# Editing a nanobody against 4-hydroxythreonine-4-phosphate dehydrogenase

The target is 4-hydroxythreonine-4-phosphate dehydrogenase from *Escherichia coli*.

Target sequence: MERKPVLGIFLGEAAGIGPELVAKVVADGTVYKYCRPVLIGDARVLALGQKIAGVHFQWNVISDPTEADWTTGNVPLLDLKAKF

Starting nanobody, numbered sequentially along the chain: QVQLQESGGGLVQPGGSLRLSCAASGDISKLFRTGWYRQSPGKQRELVATINKDGFMAHVYSVKGRFTISRENAKNAWYLQMNSLKPEDTGVYYCHARDDDDRESWGQGTQVTVSS

Every structure and outcome described here is a computational estimate, not a measurement.

## Phe32Arg + Asn52Ser

Say we build Phe32Arg + Asn52Ser into the binder. Gain, loss, or no real change in predicted binding?

Result: A large loss. The binder's Phe32, in CDR1, lies against target Gly29, Thr30, Tyr32 and Lys33, while its Asn52, in CDR2, hydrogen-bonds to the target's Gly29 backbone. With a charge replacing the ring and a shorter polar group at 52, the binder has no reliable placement. Either edit could be responsible.

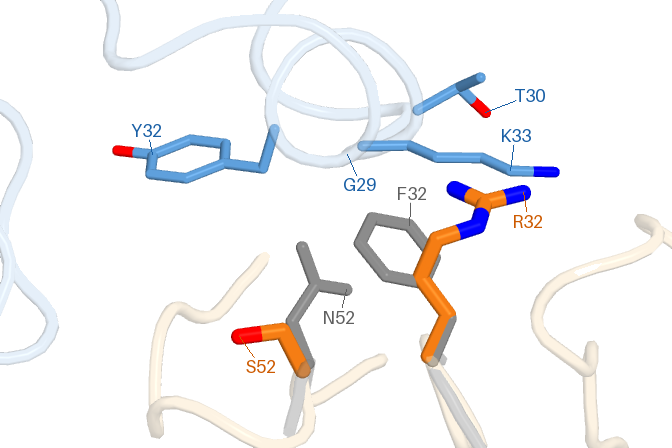
Phe32Arg + Asn52Ser overlaid on the earlier pose near target Gly29, Thr30, Tyr32 and Lys33, with old side chains gray, new ones orange and target residues blue. Each close-up shows one of several predicted models, with close polar atoms joined by dashes; a bond that most other predictions lack is treated as absent in the text.

## Phe56Met + Ala58Leu

We need predicted binding at least as good as the starting design's. Does Phe56Met + Ala58Leu clear that bar?

Result: No, it falls far short. In CDR2, binder Phe56 fits against a largely hydrophobic patch of target Val26, Ala27, Gly29, Tyr32 and Phe57, and binder Ala58 touches target Ala27. The edited binder docks unconvincingly, perhaps from losing the flat ring, adding bulk at 58, or both.

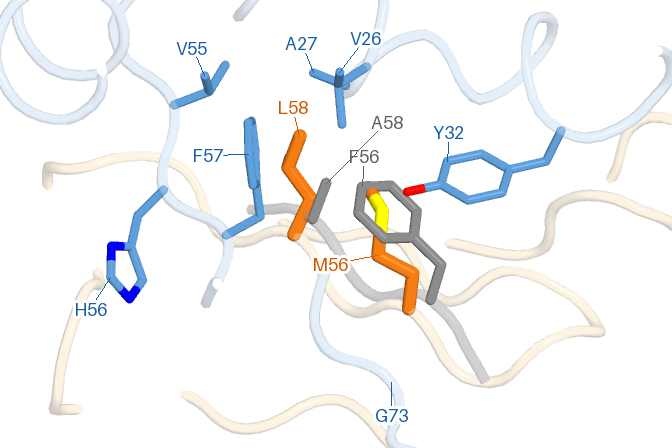
Phe56Met + Ala58Leu near target Val26, Ala27, Tyr32 and Phe57.

## Ala58His

If the starting design acquires Ala58His, which way does predicted binding move?

Result: Sharply downward. An imidazole ring replaces the methyl group resting on target Ala27, and no dependable complex emerges. This spot probably has little room for a large side chain.

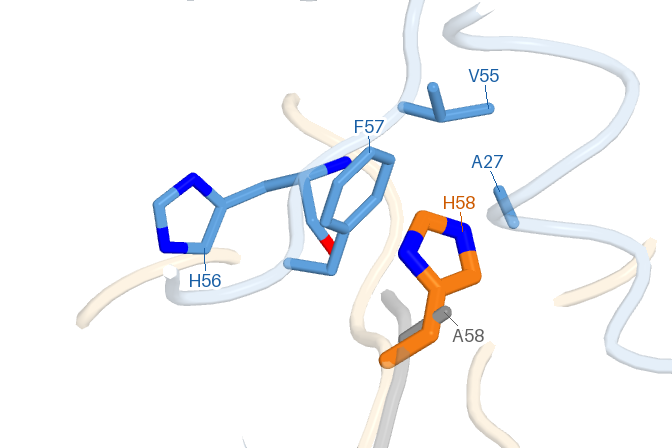
Ala58His overlaid on the earlier pose near target Ala27, Val55, His56 and Phe57.

## Arg33Trp + Asp99Gln

Suppose we introduce Arg33Trp + Asp99Gln. Gain, loss, or no real change?

Result: A large predicted loss. Binder Arg33, in CDR1, hydrogen-bonds to the target's Asp28 backbone; tryptophan instead leans on target Gly29 and Tyr32. In CDR3, binder Asp99 grazes target Lys33, and glutamine finds no lasting partner.

New contacts appear elsewhere, including binder Leu47 against target Ala27, but binder Phe32 loses its packing with target Gly29, Thr30 and Lys33. The tryptophan may displace its neighbor, though the edits are not separated here.

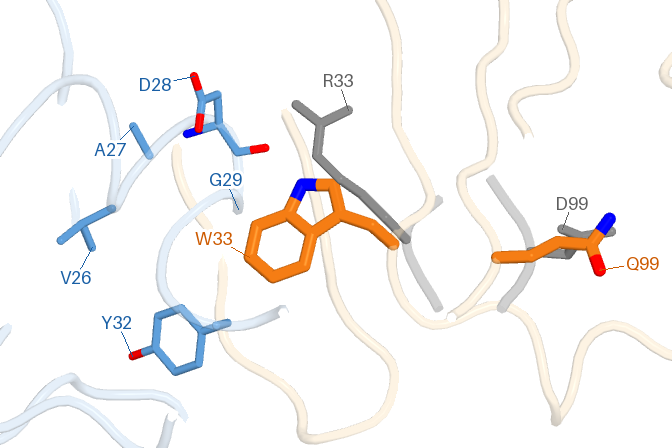
Arg33Trp + Asp99Gln with target Val26, Ala27, Asp28, Gly29 and Tyr32.

## Phe32Met + Asp54Thr

Is Phe32Met + Asp54Thr expected to bind at least as well as the starting design?

Result: No, it falls far below, and its position on the target is uncertain. Methionine keeps binder position 32 hydrophobic but lacks the ring that covers target Gly29, Thr30, Tyr32 and Lys33. Binder Asp54, in CDR2, only brushes target Lys4, Tyr32 and Trp70. That makes the missing ring a plausible cause, without clearing the threonine.

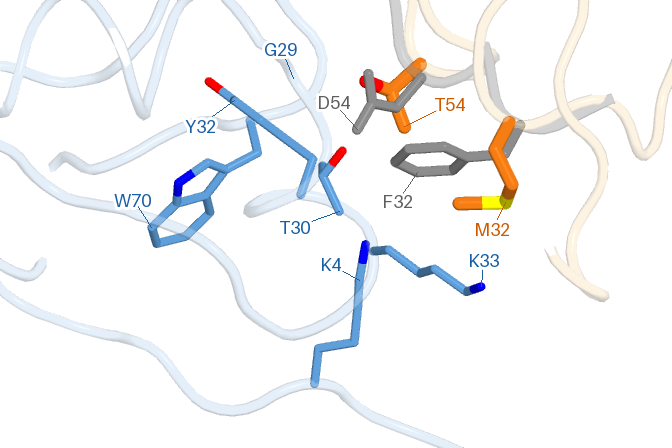
Phe32Met + Asp54Thr overlaid on the earlier pose near target Lys4, Gly29, Thr30, Tyr32, Lys33 and Trp70.

## Gly55Ser + Asp99Met

Where does predicted binding go with Gly55Ser + Asp99Met?

Result: Steeply downward, with no trustworthy docking. Binder Gly55 and Asp99 scarcely reach target Gly73 and Lys33, respectively, so contacts do not explain this. CDR2 might need a backbone shape that glycine adopts more easily than serine.

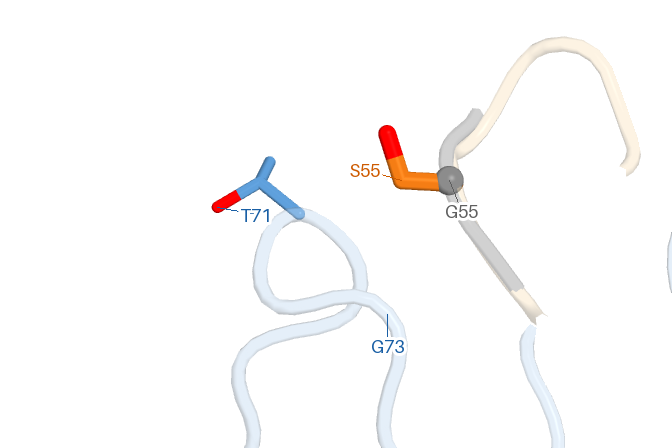
Gly55Ser near target Thr71 and Gly73.

## Thr50Ser + Phe56Leu

Say we make Thr50Ser + Phe56Leu. Gain, loss, or neither?

Result: A large predicted loss. Binder Thr50, in CDR2, only skims target Ala27, whereas binder Phe56 spans the hydrophobic patch. Both side chains shrink, and the binder cannot be placed with confidence. Reduced packing is a possible reason, but neither edit is isolated.

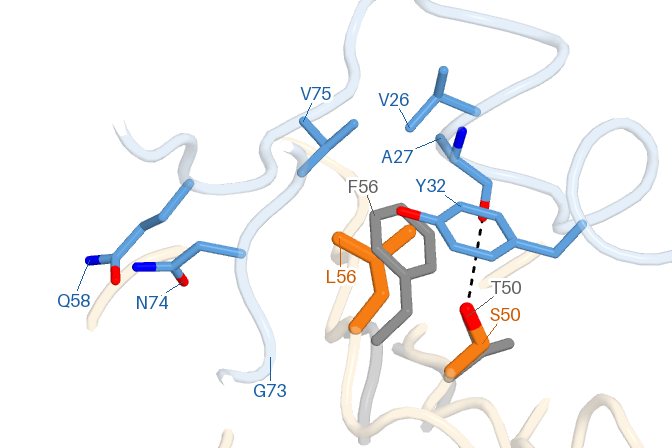
Thr50Ser + Phe56Leu near target Val26, Ala27, Tyr32 and Val75.

## Phe56Leu + Ala58Thr

Does Phe56Leu + Ala58Thr at least equal the starting design in predicted binding?

Result: No, it falls short. Binder Leu56 still reaches target Val26, Tyr32 and Phe57 but gives up Ala27 and Gly29, while binder Thr58 keeps alanine's contact with target Ala27. The binder also loses Asn52's hydrogen bond and framework Tyr61's packing against target Val55.

New packing of binder Asp54 on target Tyr32 and a salt bridge from binder Arg98 to target Asp28 do not compensate. Leucine seems to fill the patch only partly.

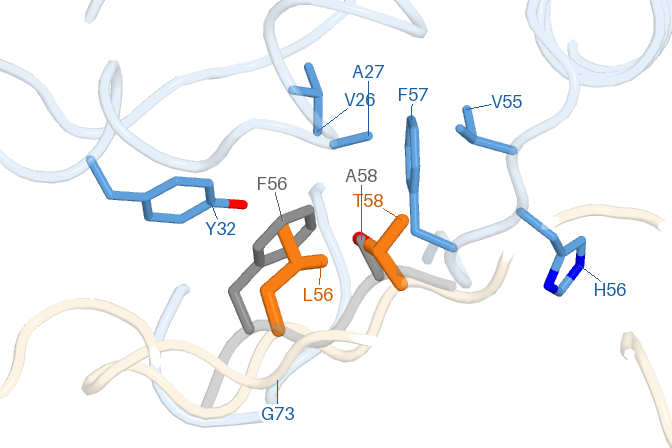
Phe56Leu + Ala58Thr near target Val26, Ala27, Tyr32, Val55 and Phe57.

## Asn52Ile + Phe56Lys

If the binder takes on Asn52Ile + Phe56Lys, which way does modelled binding move?

Result: Far downward, leaving no credible arrangement. Isoleucine's side chain cannot replace asparagine's hydrogen bond to target Gly29, and lysine brings a charge to the hydrophobic patch. Both could be costly.

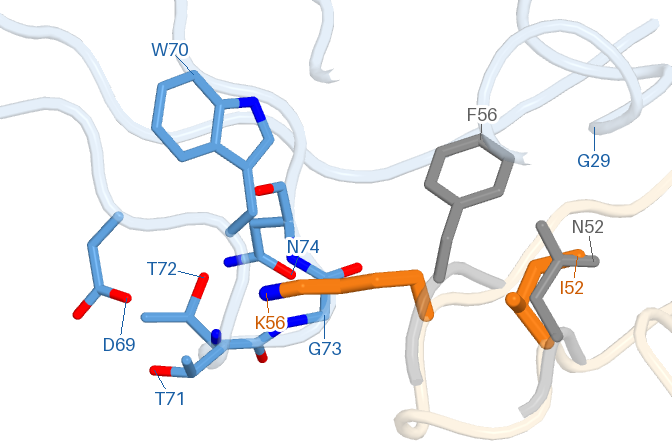
Asn52Ile + Phe56Lys overlaid on the earlier pose near target Gly29 and Asp69 through Asn74.

## Arg33Lys

Suppose we engineer Arg33Lys into the binder. Gain, loss, or no real change?

Result: A predicted gain. Lysine keeps arginine's hydrogen bond to the backbone of target Asp28 and adds a salt bridge to its side chain. Both residues are positive, so the advantage probably lies in geometry: lysine's compact amino group may reach both partners more easily. Arg33Lys is carried forward in the best design so far.

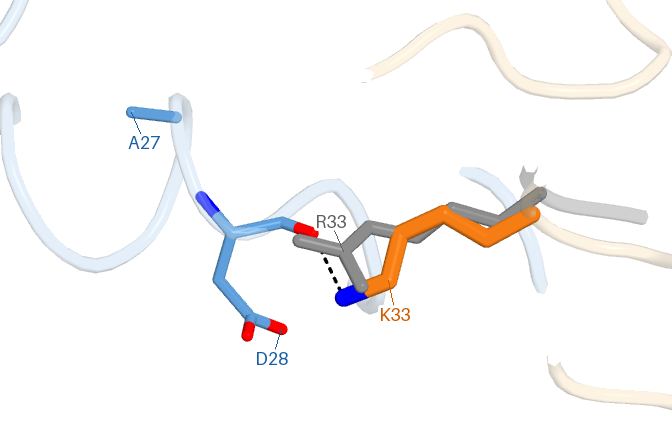
Arg33Lys beside target Ala27 and Asp28.

## Phe32Tyr

The best design so far sets the bar for predicted binding. Does adding Phe32Tyr clear it?

Result: Yes, it roughly matches it. The binder's new tyrosine keeps phenylalanine's packing with target Thr30 and Lys33, though not with target Gly29 and Tyr32. Retaining an aromatic ring may be enough here. With no clear advantage, the edit is not kept.

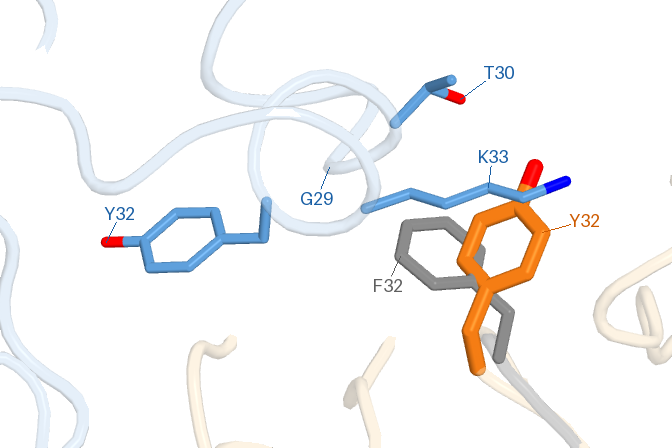
Phe32Tyr beside target Gly29, Thr30, Tyr32 and Lys33.

## Asp100Gly

If the best design so far acquires Asp100Gly, where does predicted binding go?

Result: Sharply downward, with no reliable docking. Binder Asp100, in CDR3, hydrogen-bonds to target Lys33 through its backbone. Glycine could also make that bond, so the contact alone is no explanation. Its flexibility may instead unsettle the loop.

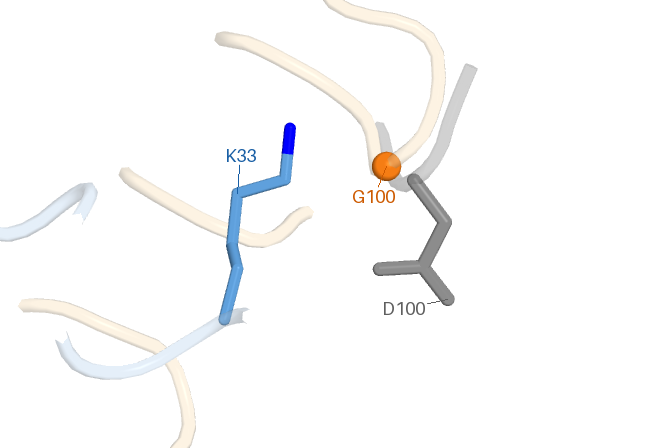
Asp100Gly near target Lys33.

## Asp99Tyr

Say we add Asp99Tyr. Gain, loss, or no real change in computed binding?

Result: No real change. Binder Asp99 hardly meets target Lys33, and tyrosine makes no persistent contact. This side chain seems to contribute little, and the edit is left behind.

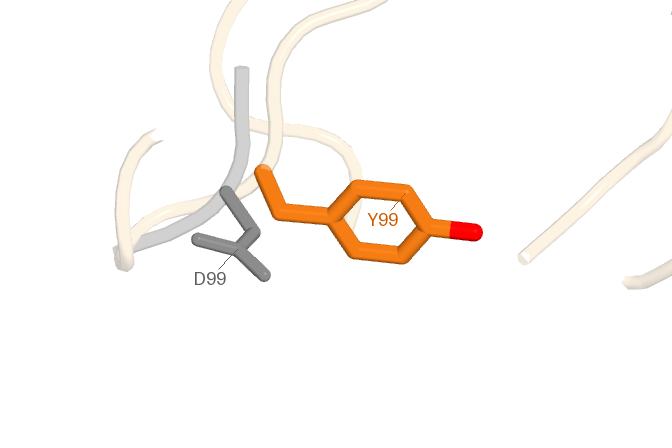
Asp99Tyr, with no target residue close enough to draw.

## Leu31Phe

Is Leu31Phe predicted to bind at least as well as the best design so far?

Result: Yes, about equally well. Although binder position 31 adjoins Phe32 in CDR1, neither leucine nor phenylalanine there steadily touches the target. The ring apparently has nothing to engage, and Leu31 stays.

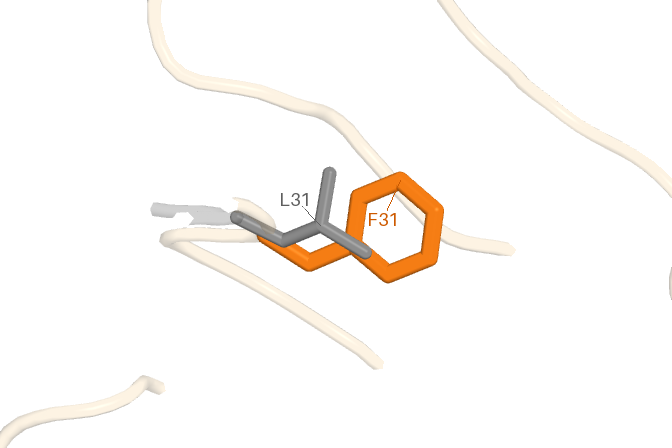
Leu31Phe, with no target residue within drawing range.

## Asn52Gln + Phe56Tyr

Which direction does predicted binding take with Asn52Gln + Phe56Tyr?

Result: Far downward, without a convincing complex. In the best design so far, binder Asn52 only grazes target Gly29 and Tyr32, while binder Phe56 still covers the hydrophobic patch. Tyrosine's hydroxyl may be hard to bury there, although the longer glutamine could also interfere.

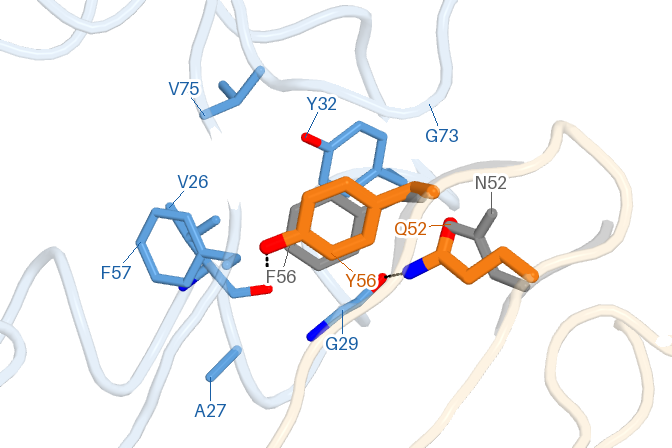
Asn52Gln + Phe56Tyr near target Val26, Ala27, Gly29, Tyr32 and Phe57.

## Phe32Val + Phe56Ala

Suppose we make Phe32Val + Phe56Ala. Gain, loss, or neither?

Result: A large predicted loss, and the binder sits differently. Both original rings rest on the surface around target Gly29 and Tyr32. Now binder Val32 meets target Thr71, and binder Ala56 just brushes target Gln58 and Asn74. Together, the rings appear to anchor the original orientation.

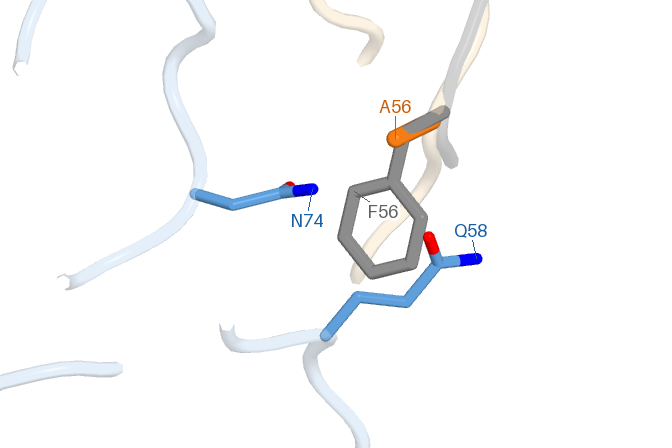
Phe56Ala near target Gln58 and Asn74, with the earlier binder overlaid on this design's pose.

## Phe56Trp

Does Phe56Trp reach the predicted binding of the best design so far?

Result: No, it falls far short. Tryptophan is aromatic too, yet the binder loses its well-defined placement. This single edit suggests that the patch around target Val26, Tyr32 and Phe57 selects for shape, and that the double ring is too large.

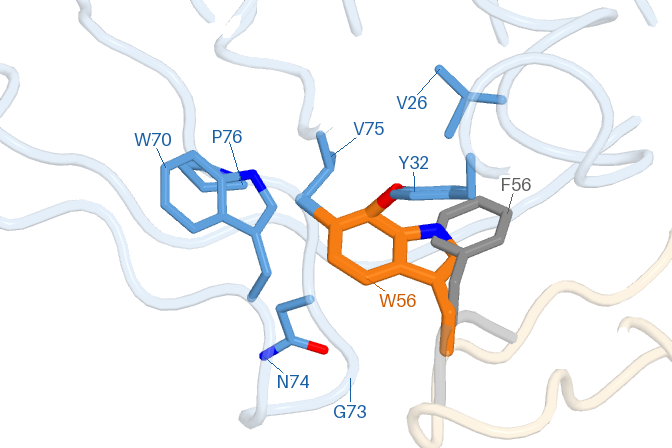
Phe56Trp near target Val26, Tyr32, Trp70 and Val75.

## Asp54Tyr + Arg98Glu

If the best design so far acquires Asp54Tyr + Arg98Glu, which way does predicted binding move?

Result: Upward. Going into this edit, binder Asp54 forms a salt bridge with target Lys4 and rests against target Tyr32. Tyrosine trades the bridge for a hydrogen bond, keeps the packing and extends it to target Met1. In CDR3, binder Arg98 has no steady partner, whereas glutamate forms a salt bridge with target Lys33.

Binder Asp100's backbone hydrogen bond to that lysine disappears, so it seems dispensable here. Broader packing, the new charge pair or both may explain the gain. Both edits are carried forward.

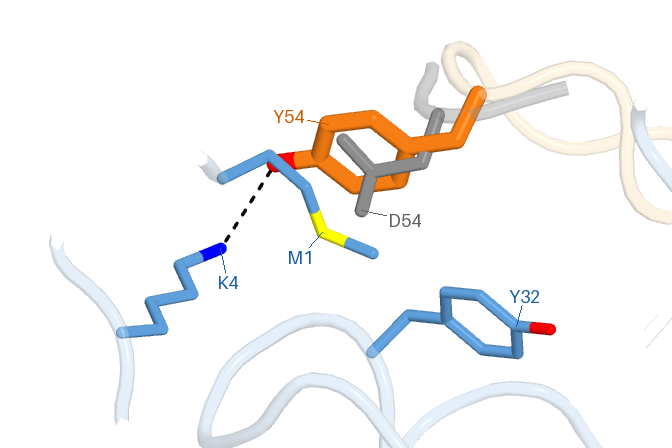
Asp54Tyr beside target Met1, Lys4 and Tyr32.

## Lys33Tyr + Phe56Met

Say we introduce Lys33Tyr + Phe56Met. Gain, loss, or no real change?

Result: A large predicted loss, with no dependable placement. Tyrosine lacks the charge that pairs binder Lys33 with target Asp28. Methionine removes the ring from the hydrophobic patch, where binder Phe56 now also reaches target Val75. Either change could account for the drop.

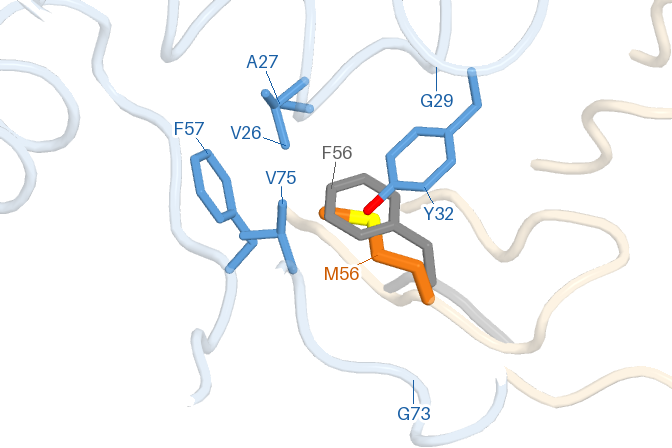
Phe56Met near target Val26, Ala27, Gly29, Tyr32, Phe57 and Val75.

## Arg33Lys + Asp54Tyr + Arg98Glu

The best design overall carries Arg33Lys + Asp54Tyr + Arg98Glu. It is predicted to bind far better than the starting nanobody, and its interface is modelled with confidence.

Final sequence: QVQLQESGGGLVQPGGSLRLSCAASGDISKLFKTGWYRQSPGKQRELVATINKYGFMAHVYSVKGRFTISRENAKNAWYLQMNSLKPEDTGVYYCHAEDDDDRESWGQGTQVTVSS

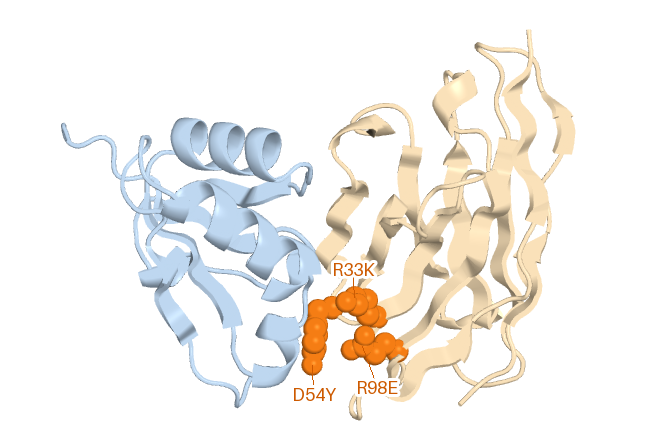
The whole final complex, with the target pale blue, the binder pale orange and the side chains of Arg33Lys + Asp54Tyr + Arg98Glu as orange spheres.

## What this target wants from a binder

The predictions favor two aromatic anchors. Binder Phe56 covers the patch around target Val26, Ala27, Tyr32 and Phe57, and every design replacing it fares worse, although only tryptophan is tested alone. Binder position 32 accepts phenylalanine or tyrosine against target Thr30 and Lys33.

Around these, they favor complementary charges: binder Lys33 for target Asp28, and binder Glu98 and Asp102 for target Lys33. Binder Tyr54 offers packing and a hydrogen bond near the target's N-terminus, though its benefit cannot be separated from that of Glu98.

Binder His59, Tyr61 and Lys64 complete the interface, with backbone hydrogen bonds and packing around target Gly54 through His56. They are never edited, so their side-chain preferences remain unknown.

The predictions argue against bulk at binder position 58, where alanine fits, and against glycine at 100. Large aromatics at binder position 33, nonaromatic residues at 32 and serine at 55 also look risky, on the weaker evidence of paired edits. Adding rings at binder positions 31 or 99, which scarcely engage the target, brings no predicted benefit.